The nanobody in this lesson covers a largely helical surface of a putative transcriptional regulator from Enterobacterales, where exposed leucines and alanines lie among charged side chains.

The target sequence, which may be one domain of the protein: MVPKRLKAAREAAGLSQEKLAELVGIEGVSLNSRLSNYEVGRNTPSFDFIVRIAKALDYPESYFYTIDDDVAEAILQFHRHKNNAVLNPFYDAQDDARKYKTSLDEAKKMVERLLEFINKSTG

The starting nanobody: QVQLVESGGGLVQAGDSLRLSCAASGRLSDFHLMGWFRQAPGKERERVASIYGSSGDTDYADSVKGRFTISRDNAKRTLYLQMNTLKPEDTAVYYCAALRRGSGEYWGQGTQVTVSS

Structure prediction before any mutation:
């Protein structure tokens, strides 16, 4: 488990370590210590613990096991927006830019033809 | 601002059933976690039951498995806890709680459940 992912997910939810532990049903008087140790990398949480956290925070489990920051963020965005081609992590930014340019060129051509039509109608 | 209001608590006999309700001011689909928690006098608040918004999966504390059922009605914006075969050990203030991404946690004020022997 990548410790900074747990911390980031908890902080994005606006939760203290104590509140997250309470909400996911972590028992005992050492609730804060257990989460704190996981977040600084002293201890490694079980996969079952990460699944419980992931469900509670609506994060994909793989996020917590991805070292590369950009890949982790892409996995999260895919989870959040899996039906949205624009926000899908497999979306090619160069492909989007090309589509944008094409759409703009088509719109420009439509405006030009409309102006030609107006000029012919008055002329 | 989300408000959660519990109702349905009261004094019952051991072996009785009781259903708690939690009315939410917003859509239940906005919450990734909703749950029931309880606090007995002199003890820390403990999780009783959870329901996860995206999957609808449920999870229960071992002490209530098979006796309690968490459910929700999205149309009525209400979370329920059906408590069967109540025991004196179930005596506590019961709280409804919810977690929404980006907004944090919301808690109700609690409803007292007392189970006499």
């Amino acid at each position: 488990m990548v410790p900074k992912r747990l911390k980031a997910a908890r902080e994005a939810a606006g939760l203290s370590q104590e509140k997250l532990a309470e909400l996911v049903g972590i028992e005992g008087v050492s609730l804060n210590s257990r989460l704190s140790n996981y977040e600084v990398g002293r201890n490694t949480p079980s996969f079952d613990f990460i699944v419980r956290i992931a469900k509670a925070l609506d994060y994909p489990e793989s996020y917590f096991y991805t070292i590369d920051d950009d890949v982790a963020e892409a996995i999260l965005q895919f989870h959040r927006h899996k039906n949205n081609a624009v926000l899908n992590p497999f979306y090619d930014a160069q492909d989007d830019a090309r589509k944008y340019k094409t759409s703009l060129d088509e719109a420009k051509k439509m405006v030009e033809r409309l102006l030609e039509f107006i000029n012919k109608s008055t002329g | 601002q989300v408000q959660l209001v519990e109702s349905g608590g009261g004094l019952v006999q051991a072996g009785d059933s009781l259903r708690l309700s939690c009315a939410a001011s917003g859509r239940l689909s906005d919450f990734h976690l909703m749950g029931w928690f309880r606090q007995a006098p002199g003890k820390e608040r403990e999780r009783v039951a959870s329901i996860y918004g995206s999957s609808g999966d449920t999870d229960y504390a071992d002490s209530v498995k098979g006796r309690f059922t968490i459910s929700r009605d999205n149309a009525k914006r209400t979370l329920y806890l059906q408590m069967n075969t109540l025991k004196p050990e179930d005596t506590a203030v019961y709280y409804c709680a919810a977690l929404r991404r980006g907004s944090g946690e919301y808690w109700g004020q609690g409803t007292q459940v007392t189970v006499s022997s």

All structures and outcomes here come from computation, and no affinity has been measured. Residues are numbered sequentially along each chain, without an antibody numbering scheme. Each mutant is built on the baseline, the best design so far, and compared with it.

What does D57L do? The binder's Asp57, in CDR2, forms a salt bridge with the target's Lys55.

Result: Computed binding goes down sharply, and no reliable pose emerges. Leucine is similar in size to aspartate but uncharged, so the likely cost is leaving Lys55 without its partner.

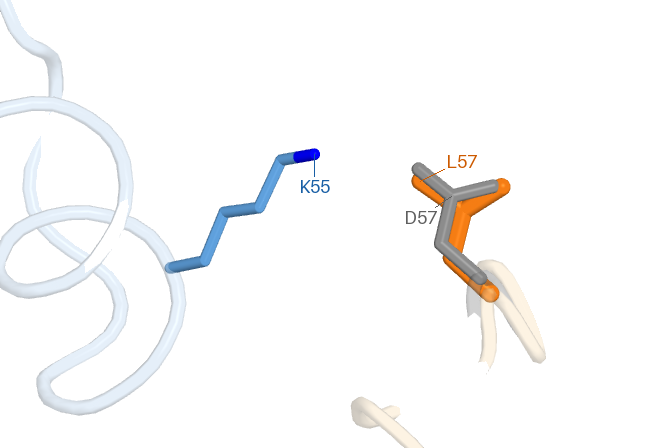
D57L beside the target's Lys55, with the old side chain in gray, the new one in orange and target residues in blue. Throughout, dashed lines are the polar contacts of just the one model drawn; the text goes by what most predictions agree on, which may be fewer bonds.

How does S50R fare? The binder's Ser50, also in CDR2, only grazes the target's Leu23.

Result: The mutant comes out far behind in the prediction, with no dependable placement. Arginine may be too long for the space, and it brings positive charge toward the target's Arg52.

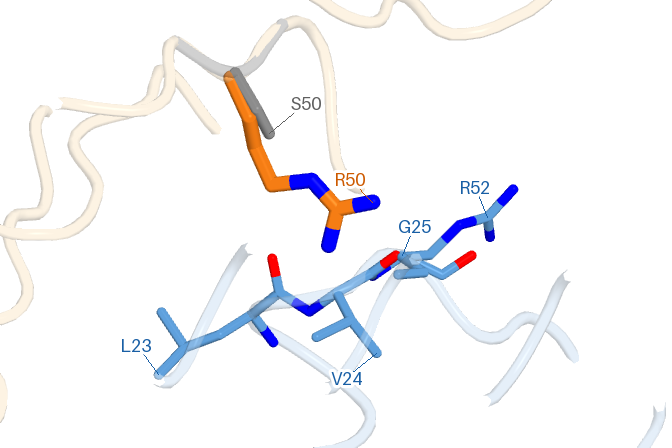
S50R laid onto the baseline pose, with the target's Leu23, Val24, Gly25 and Arg52.

What follows from the charge reversal E105R? In CDR3, the binder's Glu105 rests against the target's Leu15 and Lys19.

Result: Computed binding falls steeply, and the pose becomes uncertain. An arginine here would plausibly repel Lys19, whereas glutamate complements it.

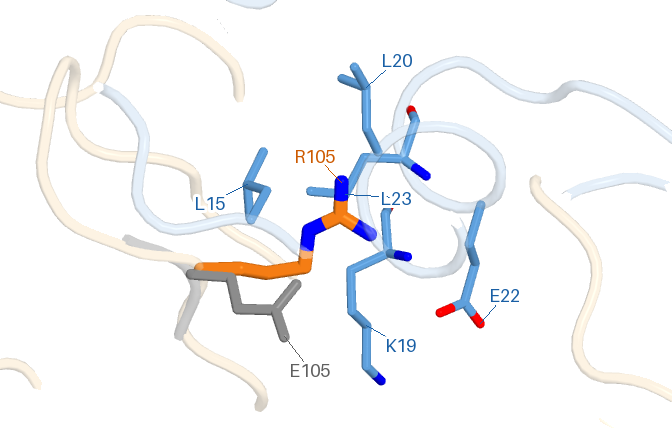
E105R laid onto the baseline pose, near the target's Leu15, Lys19, Glu22 and Leu23.

What about L33N+Y52R+G104S? The binder's Leu33, in CDR1, lies against the target's Leu23 and Ala56. Its Tyr52, in CDR2, covers Lys55 and Ala56, and its Gly104, in CDR3, brushes Ala13.

Result: The prediction puts this mutant far behind and settles on no pose. A polar asparagine on a hydrophobic patch and an arginine beside Lys55 are both suspects, but the changes cannot be separated.

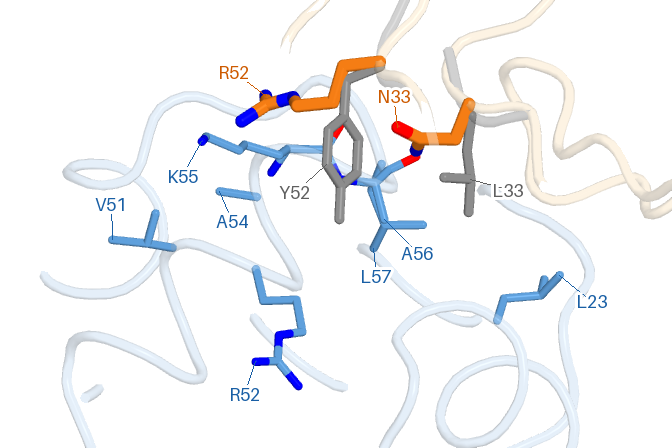
Y52R and L33N laid onto the baseline pose, with the target's Leu23, Lys55 and Ala56.

How does E105Y compare? It puts an aromatic ring where the binder's glutamate meets the target's Leu15 and Lys19.

Result: Computed binding drops heavily, leaving no trustworthy pose. Like arginine, tyrosine is larger than glutamate and lacks its negative charge, and either difference could matter.

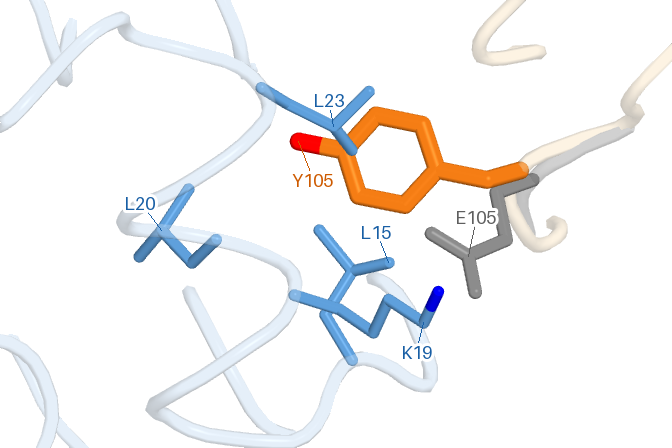
E105Y laid onto the baseline pose, with the target's Leu15, Lys19 and Leu23.

What happens with G104Y? The binder's Gly104 makes only glancing contact with the target's Ala13.

Result: This mutant lands well behind in the prediction, without a reliable pose. There may be no room for a ring, or CDR3 may need a backbone shape that glycine adopts most easily.

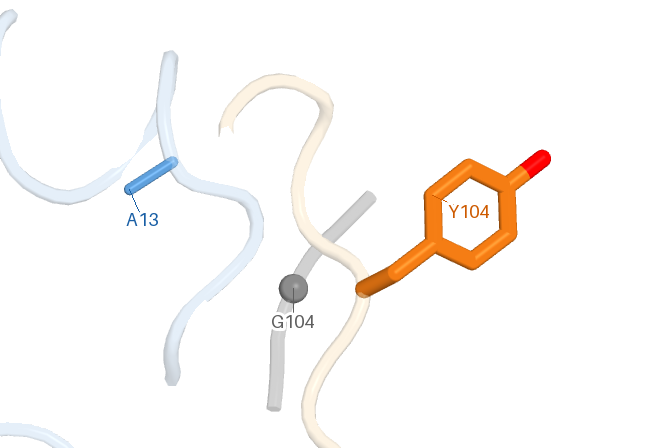
G104Y beside the target's Ala13.

Where does D57E lead? It lengthens by one carbon the binder side chain that pairs with the target's Lys55.

Result: Computed binding is essentially unchanged, and the baseline keeps aspartate. Glu57 retains the salt bridge and also lies against Lys55. Taken with D57L, this suggests that charge matters more here than exact length.

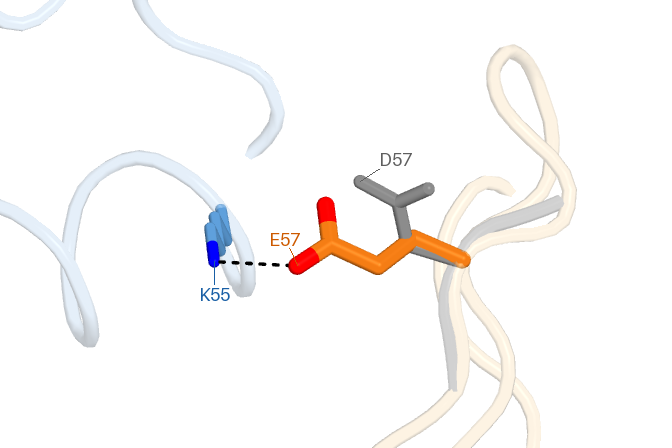
D57E with the target's Lys55, the baseline binder laid onto the mutant's pose.

What is the effect of Y52G? It removes the binder ring that lies over the target's Lys55 and Ala56.

Result: The loss in computed binding is large, and no pose can be trusted. The ring probably shields the alanine and the hydrocarbon stem of the lysine, which glycine cannot do. Glycine may also loosen CDR2.

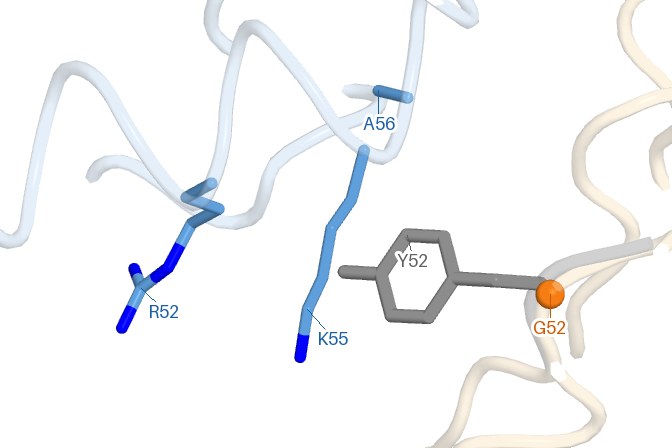
Y52G laid onto the baseline pose, with the target's Arg52, Lys55 and Ala56.

How about S50Y? An aromatic side chain replaces the binder's serine, which just reaches the target's Leu23.

Result: The mutant trails far behind in the prediction, with its placement unresolved. Since arginine and tyrosine differ chemically yet fare alike, crowding is the simplest explanation. A light contact need not mean spare room.

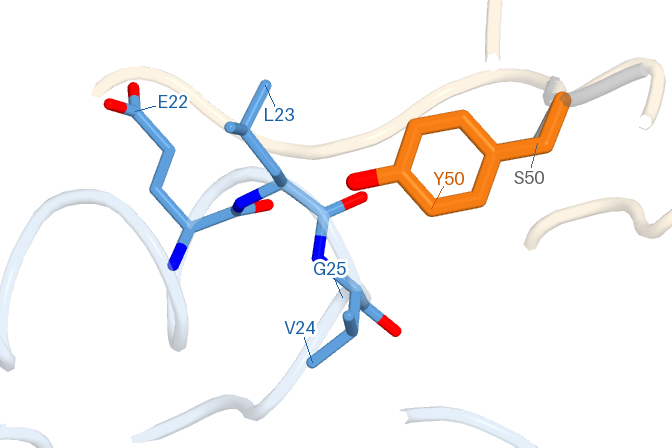
S50Y laid onto the baseline pose, beside target residues Glu22 to Gly25.

What does L99R bring? The binder's Leu99, in CDR3, nestles against the target's Leu15.

Result: Computed binding goes far down, with no convincing pose. The change probably forces a charge into hydrophobic surroundings, where shedding its water is costly.

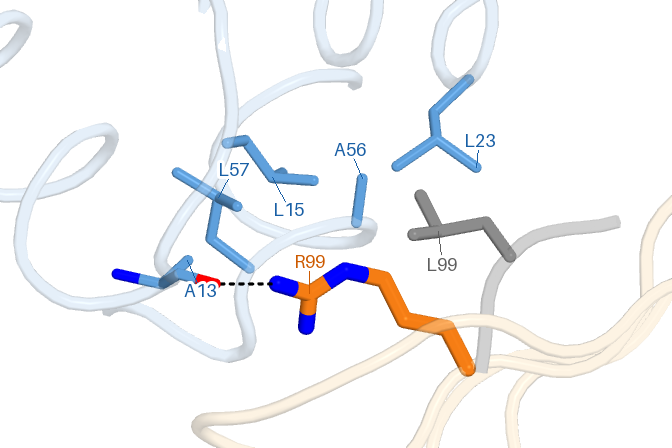
L99R among the target's Ala13, Leu15, Leu23, Ala56 and Leu57.

What comes of Y52L+S54H+L99A? The binder's Tyr52 covers the target's Lys55 and Ala56, Ser54 in CDR2 skims Asp58, and Leu99 meets Leu15.

Result: The combination comes out far behind in the prediction and has no settled pose. Shrinking the side chains at 52 and 99 may sacrifice packing, though no individual change can be blamed.

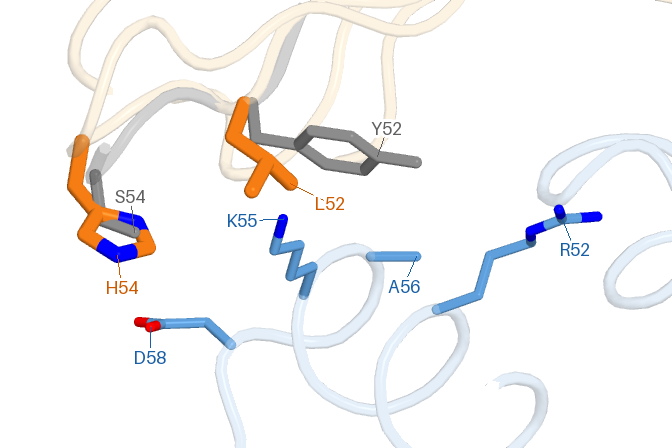
Y52L and S54H laid onto the baseline pose, with the target's Lys55, Ala56 and Asp58.

What does H32T do? The binder's His32, in CDR1, sits against the target's Asp58 and hydrogen-bonds to it.

Result: Computed binding goes up, and this mutant becomes the baseline. Thr32 hydrogen-bonds to the backbone of the target's Ala56 and fits against Leu57 and Asp58. Elsewhere, the binder's Gly104 gains a backbone-to-backbone hydrogen bond with Ala13, while its Arg101 shifts its packing from Arg80 to Asp58. The compact threonine, offering both a hydroxyl and a methyl, may let the loops seat more closely.

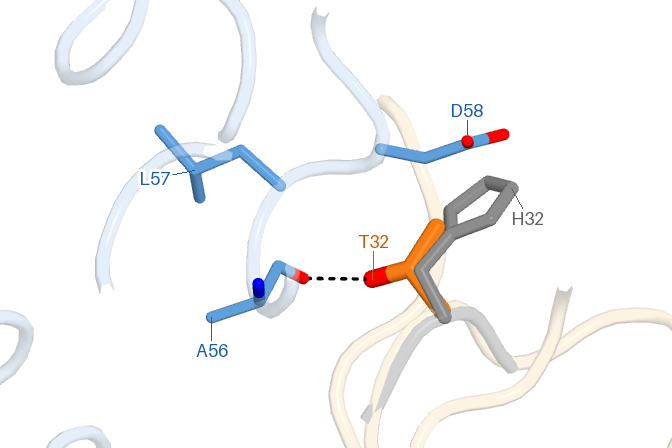
H32T with the target's Ala56, Leu57 and Asp58, the previous binder laid onto the mutant's pose.

How does S29N+R100K+G102E fare? The binder's Ser29, in CDR1, has no lasting contact with the target. In CDR3, Arg100 grazes the target's Ala13, and Gly102 grazes Ala12 and Ala13.

Result: The mutant comes out about level in the prediction and is not carried forward. Neither Asn29 nor Lys100 holds a contact, and Glu102 only brushes Ala12, Ala13 and Arg80. These positions appear to lie at the rim, where side chains can face solvent.

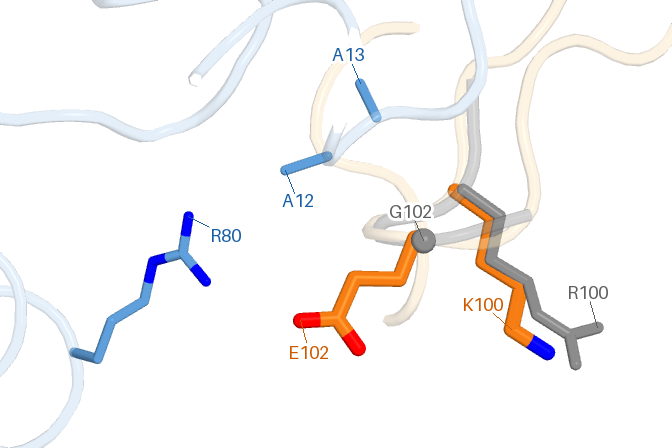
G102E and R100K near the target's Ala12, Ala13 and Arg80.

And R27T+L99R+R100K? The binder's Arg27, in CDR1, makes no consistent contact, while Leu99 rests on the target's Leu15 and Arg100 skims Ala13.

Result: Computed binding declines sharply, and the pose is unreliable. L99R is the likeliest cause, because it had the same effect alone and R100K was tolerated in the preceding mutant.

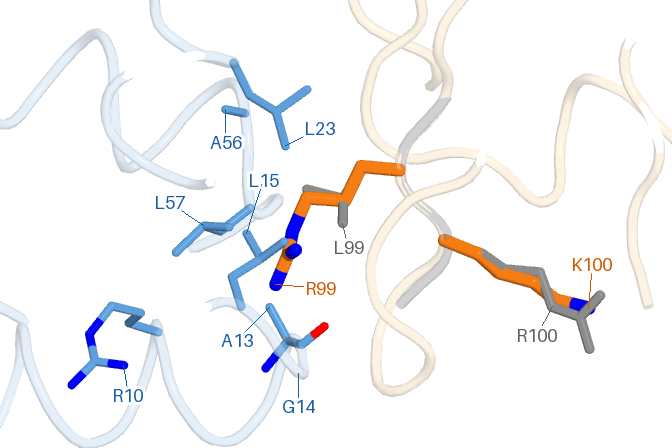
L99R and R100K laid onto the baseline pose, with the target's Ala13, Leu15, Leu23 and Leu57.

What happens with L99I? The binder side chain against the target's Leu15 keeps its size, but its branch moves nearer the backbone.

Result: The mutant comes out ahead in the prediction and takes over as the baseline, retaining Thr32. Ile99 reaches both Leu15 and Leu23, and the binder's Glu105 and Trp107 now also meet Leu23. Packing is lost between the binder's Phe37 and the target's Glu22, and between Arg101 and Asp58. Isoleucine seems to preserve the hydrophobic character that arginine lacks while fitting the patch more snugly than leucine.

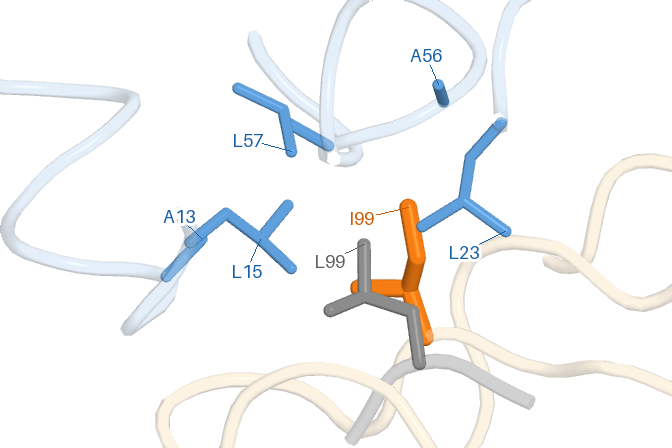
L99I among the target's Ala13, Leu15, Leu23, Ala56 and Leu57.

What does G53I+R100I+E105D do? In this baseline, neither the binder's Gly53, in CDR2, nor its Arg100 holds a contact. Glu105 lies against the target's Leu15, Lys19 and Leu23.

Result: Computed binding rises, and all three changes are carried forward. Ile53 settles against Leu87 and Pro89 in a target loop, Ile100 just grazes Ala13, and Asp105 keeps its packing while adding a salt bridge to Lys19. The binder's Ala24 now meets Phe90, and its Asp30 forms backbone hydrogen bonds with Val86 and Leu87, although Leu33 loses contact with Leu23. The added loop contacts and the salt bridge are both plausible sources of the gain, but no mutant isolates either.

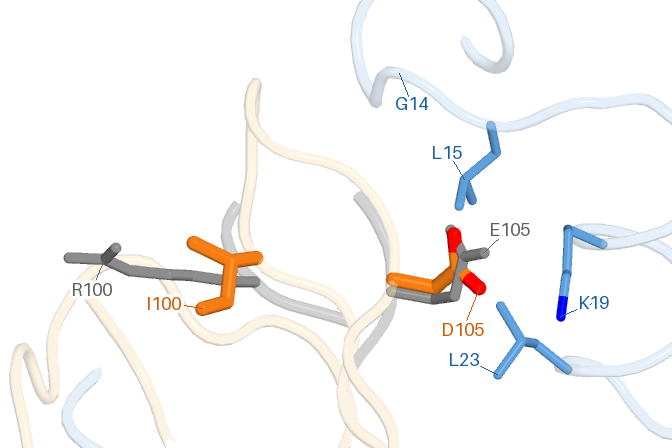
E105D and R100I with the target's Gly14, Leu15, Lys19 and Leu23.

The best design overall is therefore H32T+G53I+L99I+R100I+E105D, which comes out far ahead of the start in the prediction and has a confidently modelled interface.

Its sequence: QVQLVESGGGLVQAGDSLRLSCAASGRLSDFTLMGWFRQAPGKERERVASIYISSGDTDYADSVKGRFTISRDNAKRTLYLQMNTLKPEDTAVYYCAAIIRGSGDYWGQGTQVTVSS

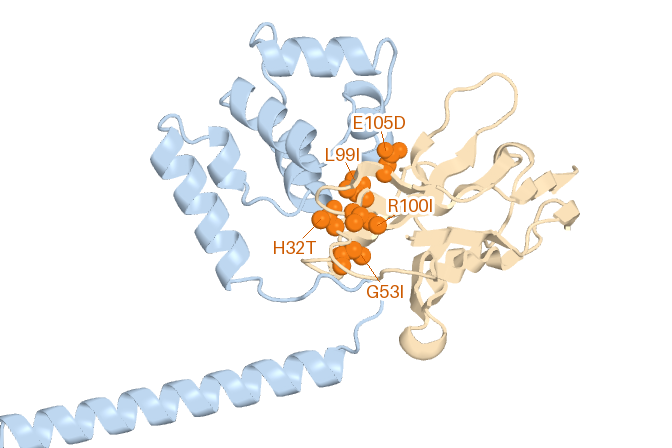
The final complex, with the target in pale blue, the binder in pale orange and the side chains that differ from the start as orange spheres.

So what does this target want from a binder? The predictions favor hydrophobic cover for its Leu15, Leu23, Ala56 and Leu57, supplied by isoleucine at binder position 99 along with Leu33, Phe37 and Trp107. They favor threonine at 32, bonding to the Ala56 backbone, and a tyrosine ring at 52, over Lys55 and Ala56.

Around that core, the modelled interface pairs opposite charges: aspartate or glutamate at binder position 57 with the target's Lys55, Asp105 with Lys19, Arg45 with Glu22, and Arg101 with Asp58, although those arginines were never varied. The target loop from Val86 to Tyr91 offers further surface, met by the binder's Ile53, CDR1 and nearby framework residues.

The predictions argue against bulky side chains at binder positions 50 and 104, arginine at 99, stripping the ring from 52, and giving up the negative charge at 57 or 105. Positions 29, 100 and 102 appear more tolerant of change.